Scientist: The target is an ArsR family transcriptional regulator from Bacteroidota.
Target sequence: MELLEVIKSLSNETRLNILKWLKDPYAHFPKEELSEEALELGVCVSDIAKKAGMSVPTVSDYLKTMAVANILIATRRGQWTYYKRNEQLLQELAMHIKNVL
Starting nanobody, the first incumbent: QVQLVESGGGSVQAGGSLRLSCAASGKTSSIYAMGWFRQAPGKEREGVAALAKLSGITYYADSVKGRFTVSLDNAKNTVYLQMNSLKPEDTALYYCAATTTFTVRKLSVSEYDYWGQGTQVTVSA

Predicted structure:
Amino acid sequence: MELLEVIKSLSNETRLNILKWLKDPYAHFPKEELSEEALELGVCVSDIAKKAGMSVPTVSDYLKTMAVANILIATRRGQWTYYKRNEQLLQELAMHIKNVL
Amino acid sequence: QVQLVESGGGSVQAGGSLRLSCAASGKTSSIYAMGWFRQAPGKEREGVAALAKLSGITYYADSVKGRFTVSLDNAKNTVYLQMNSLKPEDTALYYCAATTTFTVRKLSVSEYDYWGQGTQVTVSA
């Protein structure tokens, strides 16, 4: 995937907010059951949509776009899909912006 | 242009070890990432291990985690694959690959532009 398409996956205020919320789920998602799953799998689609104040289909499309760019990691467990940040790719992107661009 | 030459392949019994080397030449300063891929007969080429040159971050297929280690000697522009606890299912032609552009999936064949000729690894039971 080209770098421009990775950058385009972040070119939306809601997608940027999702990244921020997933960086610290405990600060943004008050449910107790997030503690263990937030550590391993991230946050499920419905909770992210509720935080965003948007429909599940719309937020699901945002999350899929970000996962195709590998900015998020999707994990399906049962009927639920969880998303967390891909910290390795984000670190590489930050270093690339700083040192190459 | 970047040229890649693999070496270090061979035959070993299960449980053994091998170290593969891949020497890069040409415009090596433009290399963003280097990786190891493998192809067994009748199977598609698959990613094994990779390293982003600037960050030093490494990536591994689940099937080799804990057994294989990728490393880079920047001075020699050479990437290594240390393969320990080898299994018969590791038998394949191993390729070195490099890319000069930012990549999002370091173990994806489609993200690499430069390829070596391959070195055979055979692991007998």
No measured affinities support the binding calls here; those calls, like the structures, are computed predictions.

Scientist: Numbering runs straight along each chain. The first variant is p.Ala52Ser + p.Leu54Thr + p.Glu111Ala, two mutations in the second CDR loop and one in the third. What do the old residues do?

Colleague: Leu54 packs against the target's Met95 and Asn99. Ala52 only grazes the target's Glu92, and Glu111 has a similarly light touch on its Met1. With all three changed, the variant is less likely to bind, by the model, so the starting design remains the incumbent. The model doesn't settle on a trustworthy placement, so there are no new contacts to read. Threonine is smaller and more polar than leucine, which may weaken the greasy contact with Met95, but nothing here separates the three mutations.

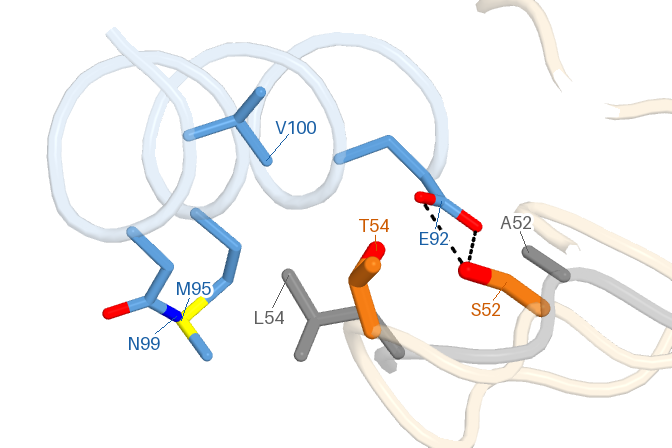
Close-up of p.Ala52Ser and p.Leu54Thr near the target's Glu92, Met95, Asn99 and Val100, with old side chains in gray, new ones in orange and target residues in blue. Dashes in these pictures mark polar contacts in a single prediction; some don't hold up in repeat predictions, and the text doesn't count them.

Scientist: Next is p.Ser55Thr + p.Ile57Thr + p.Tyr59Trp, all in the second CDR loop. What is at stake there?

Colleague: Ile57 packs on the target's Gln88 and Gln91. Tyr59 packs on Gln88 and Glu92 and also hydrogen-bonds to Glu92, while Ser55 lightly touches Glu92 and Met95. This variant is much less likely to bind, by the model, and the incumbent stays. No reliable pose comes back. Swapping isoleucine for threonine probably costs some hydrophobic contact, and tryptophan is bulkier than tyrosine, but the blame can't be divided among the three.

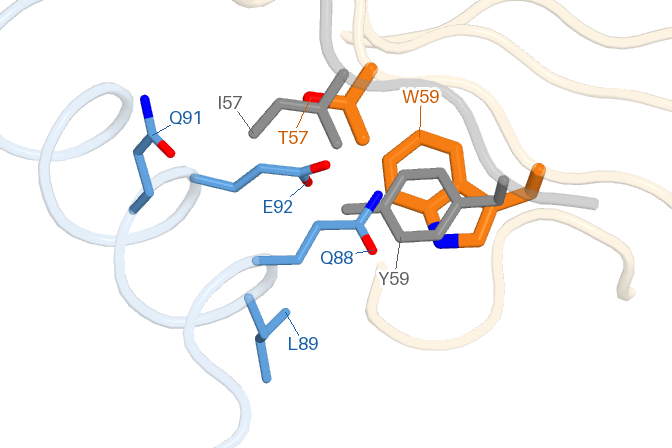
Close-up of p.Ile57Thr and p.Tyr59Trp near the target's Gln88, Leu89, Gln91 and Glu92.

Scientist: Now position 55 by itself: p.Ser55Asp. That puts a negative charge where there is a small neutral side chain.

Colleague: The old serine sits beside the target's Glu92 and Met95, with only slight contact to either. By the model, the aspartate variant is far less likely to bind, and the incumbent is unchanged. The predicted complex is too uncertain to show what Asp55 would touch. The likely reason is charge: aspartate and the target's Glu92 are both negative, and should repel each other.

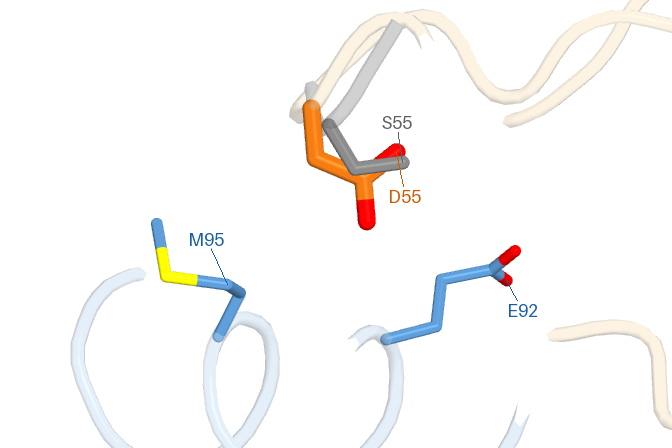
Close-up of p.Ser55Asp near the target's Glu92 and Met95.

Scientist: What about p.Ala52Ile, a larger hydrophobic side chain in the same loop?

Colleague: Ala52 has just a light contact with the target's Glu92. With isoleucine there, the variant is much less likely to bind, by the model, so it isn't carried forward. Again there's no dependable pose. Isoleucine is bulky and nonpolar, and it probably suits a spot beside a charged glutamate poorly.

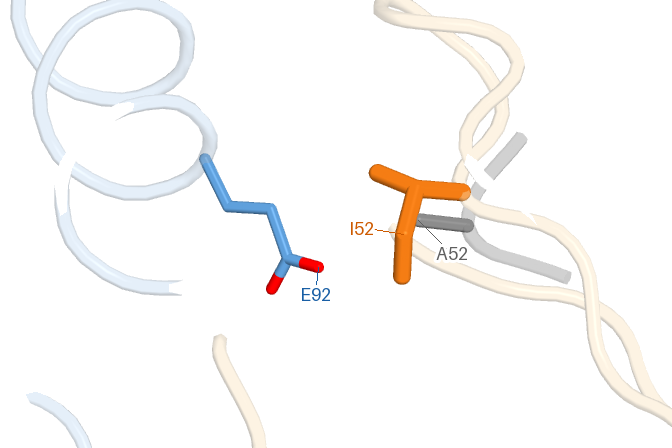
Close-up of p.Ala52Ile near the target's Glu92.

Scientist: Then p.Tyr59Leu, which trades an aromatic residue with a hydroxyl for a purely aliphatic one.

Colleague: Tyr59 packs on the target's Gln88 and Glu92 and hydrogen-bonds to Glu92. Its replacement leaves the variant far less likely to bind, by the model, and the incumbent holds. The new contacts can't be read with any confidence. Leucine can pack, but its side chain can't form a hydrogen bond, so losing the link to Glu92 is a reasonable explanation.

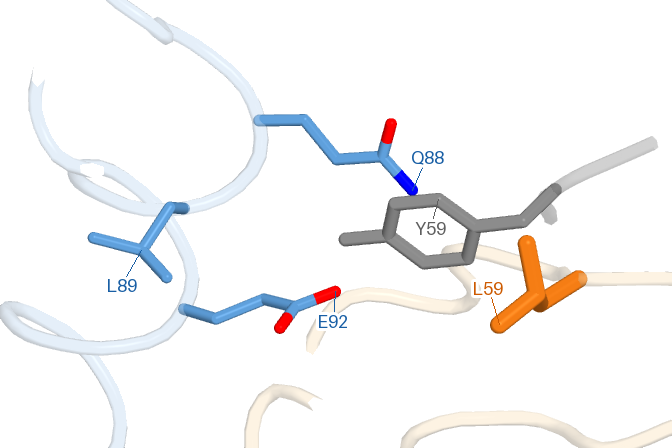
Close-up of p.Tyr59Leu near the target's Gln88, Leu89 and Glu92.

Scientist: Over to the third CDR loop, with p.Arg105Met. What does the arginine hold?

Colleague: Its side chain hydrogen-bonds to the backbone of the target's Ala67 and Val68, and it packs on Asn70. The methionine variant is much less likely to bind, by the model, and is dropped. No pose is firm enough to interpret. Methionine is long enough to pack but has neither the charge nor the hydrogen-bonding groups of arginine, so those backbone contacts are probably what is missed.

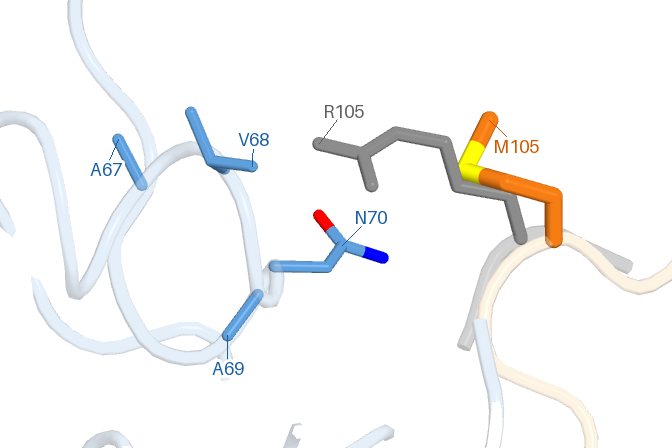
Close-up of p.Arg105Met near the target's Ala67, Val68, Ala69 and Asn70.

Scientist: Next, p.Phe102Ser, also in the third loop.

Colleague: Phe102 has broad contacts, packing on the target's Leu3, Leu89, Glu92, Leu93 and His96. Without it, the variant is far less likely to bind, by the model, and the incumbent stays put. The model can't place the serine version convincingly. Serine is small and polar, so it probably can't fill the space or replace the hydrophobic contact that phenylalanine provides.

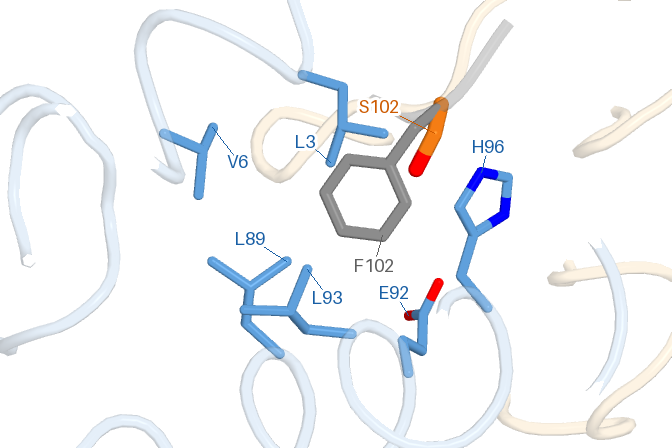
Close-up of p.Phe102Ser, laid onto the earlier design's pose, near the target's Leu3, Val6, Leu89, Glu92, Leu93 and His96.

Scientist: Position 59 again, this time p.Tyr59Pro.

Colleague: The same tyrosine contacts are at stake: packing on the target's Gln88 and Glu92, and the hydrogen bond to Glu92. This variant, too, is much less likely to bind, by the model, and goes no further. There is no credible new interface to describe. Like leucine, proline has no side-chain group to hydrogen-bond with Glu92, and it also lacks the aromatic ring.

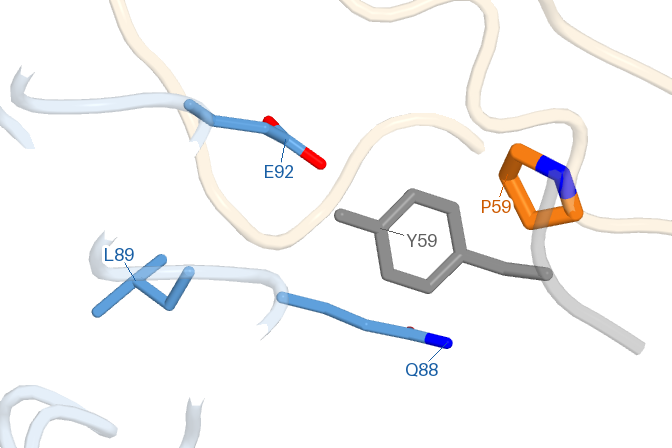
Close-up of p.Tyr59Pro near the target's Gln88, Leu89 and Glu92.

Scientist: Now p.Ala52Ser as a single mutation. It appears in the first variant, but with two others.

Colleague: Ala52 still has only its light contact with the target's Glu92. On its own, the serine makes the design more likely to bind, by the model, so p.Ala52Ser is carried forward and this variant is the new incumbent. Ser52 now hydrogen-bonds to Glu92, and neighboring Ser55 does too. Leu54 picks up His96 and gives up Asn99, while Tyr59 and Val104 each lose some packing. A small hydroxyl beside a charged glutamate is the likely benefit. It also suggests that the first variant's trouble comes from p.Leu54Thr, p.Glu111Ala or the combination.

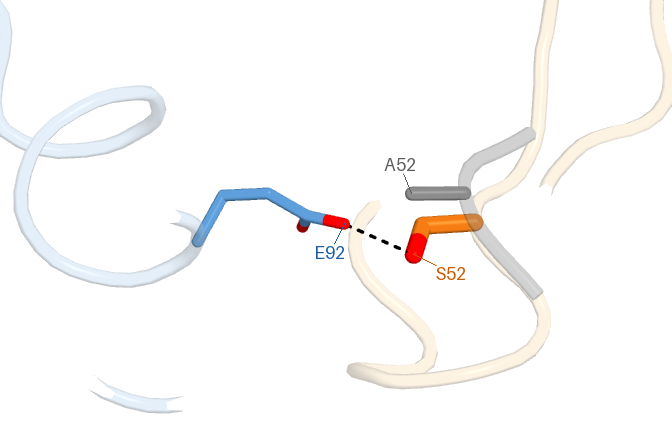
Close-up of p.Ala52Ser near the target's Glu92.

Scientist: On that incumbent comes p.Leu54Thr + p.Val104Thr + p.Lys106Arg. What do those positions touch now?

Colleague: Leu54 packs on the target's Met95 and His96. Val104 packs on Glu2, Val6 and Asn70, and its backbone hydrogen-bonds to Asn70. Lys106 makes only faint contact with Glu92. The variant is about as likely to bind as the incumbent, by the model, so it doesn't replace it. The contacts do shift: Arg106 forms a salt bridge with Glu92, and the Thr104 side chain hydrogen-bonds to the backbone of Met1. Thr54, though, has only weak contacts with Glu92, Asn99 and Val100. Gains at 104 and 106 may be offsetting a loss at 54, but the grouped mutations can't prove it.

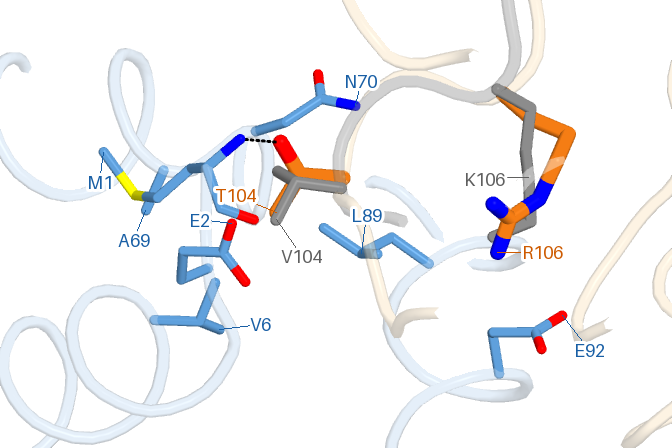
Close-up of p.Val104Thr and p.Lys106Arg near the target's Met1, Glu2, Val6, Ala69, Asn70, Leu89 and Glu92.

Scientist: Then p.Leu54Val alone, a slightly smaller hydrophobic residue.

Colleague: Leu54 is the residue packing on the target's Met95 and His96. With valine, the design is more likely to bind, by the model, and it becomes the incumbent, now carrying p.Ala52Ser and p.Leu54Val. Val54 packs on Val100, and its backbone hydrogen-bonds to Asn99. Elsewhere, Tyr32 gains packing on His96 and Lys106 gains it on Glu92, while Phe102 loses Leu89. The smaller side chain may fit better here while staying hydrophobic, though several contacts move at once.

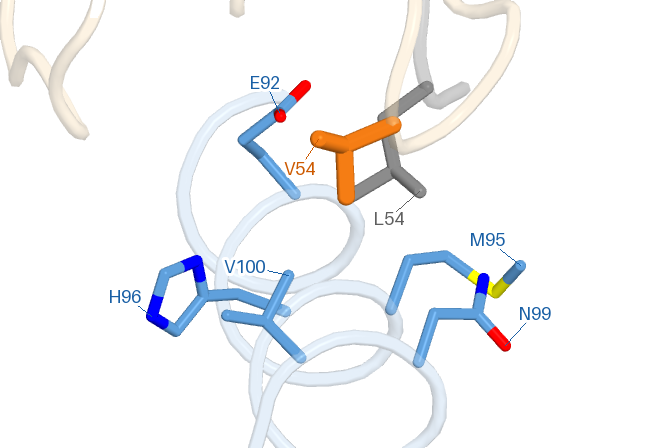
Close-up of p.Leu54Val near the target's Glu92, Met95, His96, Asn99 and Val100.

Scientist: The next variant is p.Ser55Glu + p.Thr58Ala + p.Phe102Leu, across the second and third loops.

Colleague: Ser55 hydrogen-bonds to the target's Glu92 and packs on Met95. Thr58 reaches Gln88 through a backbone hydrogen bond, and Phe102 packs on Leu3, Glu92, Leu93 and His96. The triple change is far less likely to bind, by the model, and the incumbent stands. Its interface can't be resolved. Glutamate at 55 would bring a second negative charge close to Glu92, a plausible problem, but the other two mutations may contribute.

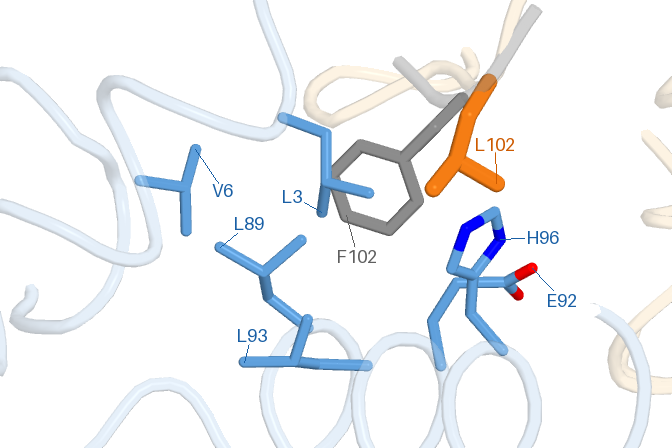
Close-up of p.Phe102Leu, laid onto the earlier design's pose, near the target's Leu3, Val6, Leu89, Glu92, Leu93 and His96.

Scientist: And p.Tyr59Leu again, now in the improved background. Does the context change anything?

Colleague: Here Tyr59 packs on the target's Gln88 and keeps its hydrogen bond to Glu92. Even so, the leucine variant is much less likely to bind, by the model, and the incumbent remains. Once more, the model gives no interface worth reading. The earlier inference still fits: leucine can't replace the hydrogen bond to Glu92, and the added serine at 52 doesn't appear to compensate.

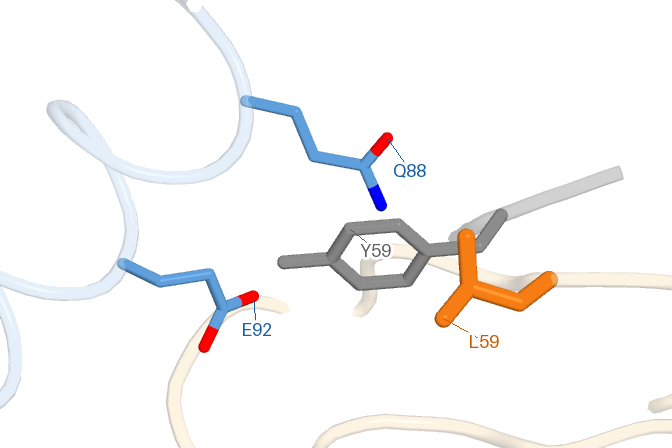
Close-up of p.Tyr59Leu near the target's Gln88 and Glu92.

Scientist: What about the first CDR loop, with p.Tyr32Asn?

Colleague: Tyr32 hydrogen-bonds to the target's Glu92 and His96, and packs on His96 as well. Changing it makes the design less likely to bind, by the model, so the tyrosine stays. This time there is a pose to inspect: Asn32 barely reaches His96. Lys106 forms a salt bridge with Glu92, and Val54 now packs on Met95 but loses its backbone bond to Asn99. Asparagine is polar but smaller and not aromatic, so it probably can't cover His96 as tyrosine does.

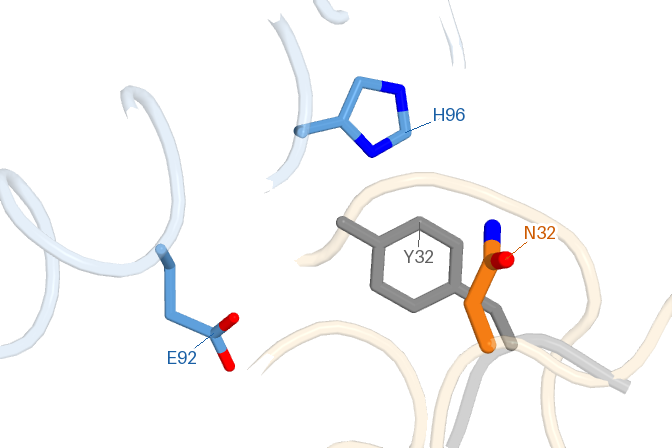
Close-up of p.Tyr32Asn near the target's Glu92 and His96.

Scientist: Back to 102 with p.Phe102Met, which keeps a sizeable hydrophobic side chain.

Colleague: The phenylalanine packs on the target's Leu3, Glu92, Leu93 and His96. With methionine, the variant is far less likely to bind, by the model, and the incumbent is kept. No trustworthy contacts emerge for Met102. Since methionine is hydrophobic too, greasiness alone doesn't seem to be enough; the flat aromatic ring probably matters.

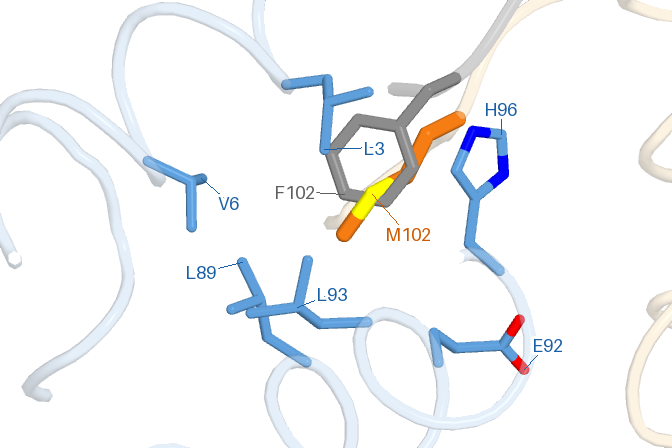
Close-up of p.Phe102Met near the target's Leu3, Val6, Leu89, Glu92, Leu93 and His96.

Scientist: Next, p.Thr58Leu + p.Thr99Val + p.Val104Thr.

Colleague: Thr58 has its backbone hydrogen bond to the target's Gln88, and Thr99 has no steady contact with the target. Val104 packs on Met1 and Leu89, with a backbone hydrogen bond to Asn70. Together, the mutations make the design more likely to bind, by the model, so all three join the incumbent. Leu58 keeps the backbone bond, and Val99 still has no steady contact. Thr104 keeps its earlier contacts, and its side chain adds a hydrogen bond to the backbone of Met1, as does Glu111. Threonine's hydroxyl offers a plausible reason, but the contacts don't reveal what 58 and 99 contribute, so the credit stays shared.

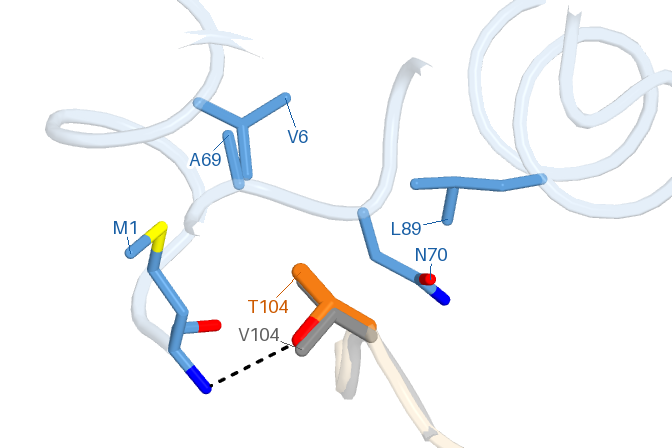
Close-up of p.Val104Thr near the target's Met1, Val6, Ala69, Asn70 and Leu89.

Scientist: Now p.Lys106Arg by itself, one positive side chain for another.

Colleague: Lys106 packs on the target's Glu92. The arginine variant is no more and no less likely to bind, by the model, to any meaningful degree, so lysine remains in the incumbent. Arg106 does form a salt bridge with Glu92, and Phe102 regains packing on that residue. Both side chains are positive and suit a negative glutamate, which may be why the exchange matters so little.

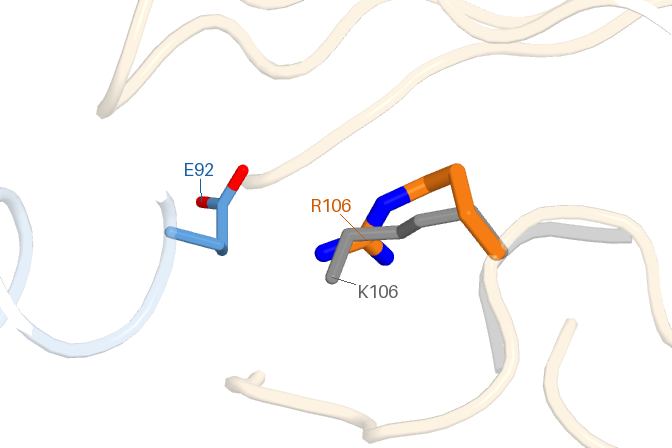
Close-up of p.Lys106Arg near the target's Glu92.

Scientist: Then p.Phe102Val, a smaller, branched hydrophobic residue.

Colleague: In this incumbent, Phe102 packs on the target's Leu3, Leu93 and His96. Valine makes the variant much less likely to bind, by the model, and it is set aside. The predicted placement is too unsure to yield contacts. Valine is hydrophobic but small and has no ring, so it probably leaves much of phenylalanine's surface unreplaced.

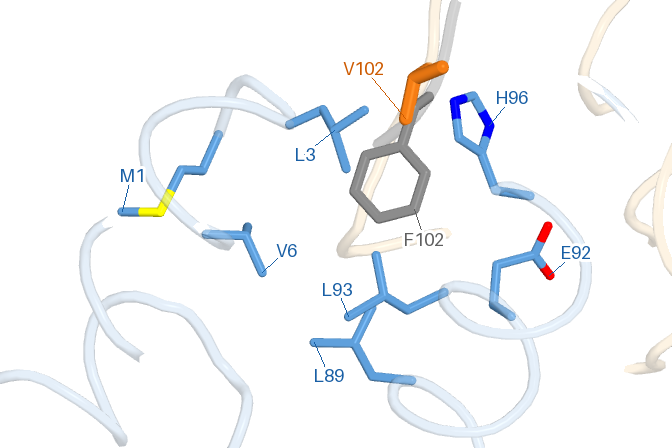
Close-up of p.Phe102Val, laid onto the earlier design's pose, near the target's Met1, Leu3, Val6, Leu89, Glu92, Leu93 and His96.

Scientist: And p.Ser52Asn + p.Ser55Asn + p.Thr103Tyr?

Colleague: Ser52 and Ser55 both hydrogen-bond to the target's Glu92, and Ser55 also packs on Glu92 and Met95. Thr103 merely brushes Met1 and Leu89. This variant is far less likely to bind, by the model, and the incumbent is unchanged. It has no clear pose. Asparagine is polar but larger than serine, so crowding near Glu92 is possible; the much bulkier tyrosine at 103 could equally be responsible.

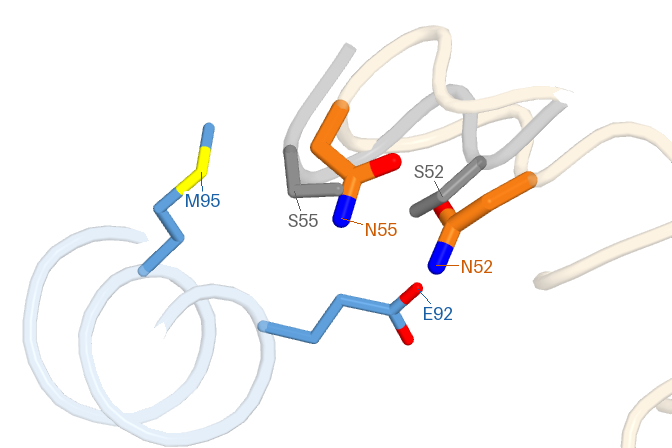
Close-up of p.Ser52Asn and p.Ser55Asn near the target's Glu92 and Met95.

Scientist: So where does the design end up?

Colleague: The overall best is the incumbent with p.Ala52Ser + p.Leu54Val + p.Thr58Leu + p.Thr99Val + p.Val104Thr. It is much more likely to bind than the starting design, by the model, although its predicted interface earns only moderate confidence.
Final sequence: QVQLVESGGGSVQAGGSLRLSCAASGKTSSIYAMGWFRQAPGKEREGVAALSKVSGILYYADSVKGRFTVSLDNAKNTVYLQMNSLKPEDTALYYCAAVTTFTTRKLSVSEYDYWGQGTQVTVSA

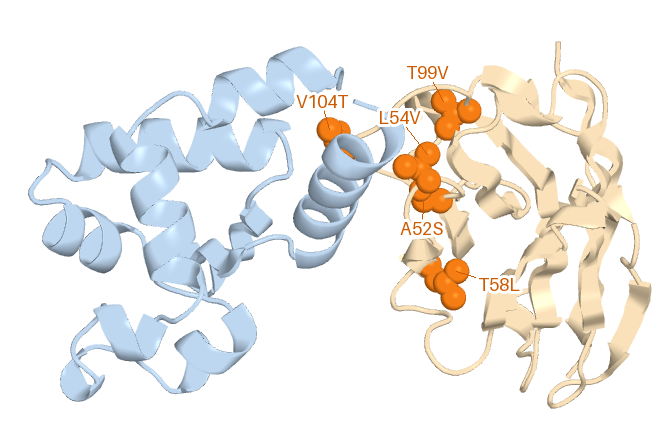
The whole final complex, with the target in pale blue, the nanobody in pale orange and the side chains that differ from the start as orange spheres.

Scientist: What does this target want from a binder, then?

Colleague: The predictions favor a binder built around the target's Glu92. Small hydroxyl side chains suit it at 52 and 55, tyrosine at 59, and a positive charge at 106, where lysine and arginine look interchangeable. They disfavor aspartate at 55 and a bulky nonpolar residue at 52. Threonine, glutamate and asparagine at 55 also do badly, but only alongside other mutations.

Scientist: And away from Glu92?

Colleague: Position 102 favors phenylalanine, set among Leu3, Leu93 and His96. Serine, methionine and valine each fail there alone, and leucine fails in a group, so neither a small polar residue nor a merely greasy one seems sufficient. Tyrosine at 32 is favored for covering His96. Arginine at 105 is favored for holding the backbone of Ala67 and Val68, though methionine is the only alternative tried.

Scientist: Which lessons are less certain?

Colleague: At 54, valine is favored over leucine, while threonine is tested only in groups, with mixed results. Threonine at 104 looks helpful through the backbone of Met1, but it shares its credit with the mutations at 58 and 99. At 59, leucine and proline fail alone, whereas tryptophan is never isolated. The broad advice is to keep the aromatic residues at 32, 59 and 102, keep the arginine at 105, offer Glu92 hydroxyls and positive charge, and avoid placing negative charge or nonpolar bulk beside it.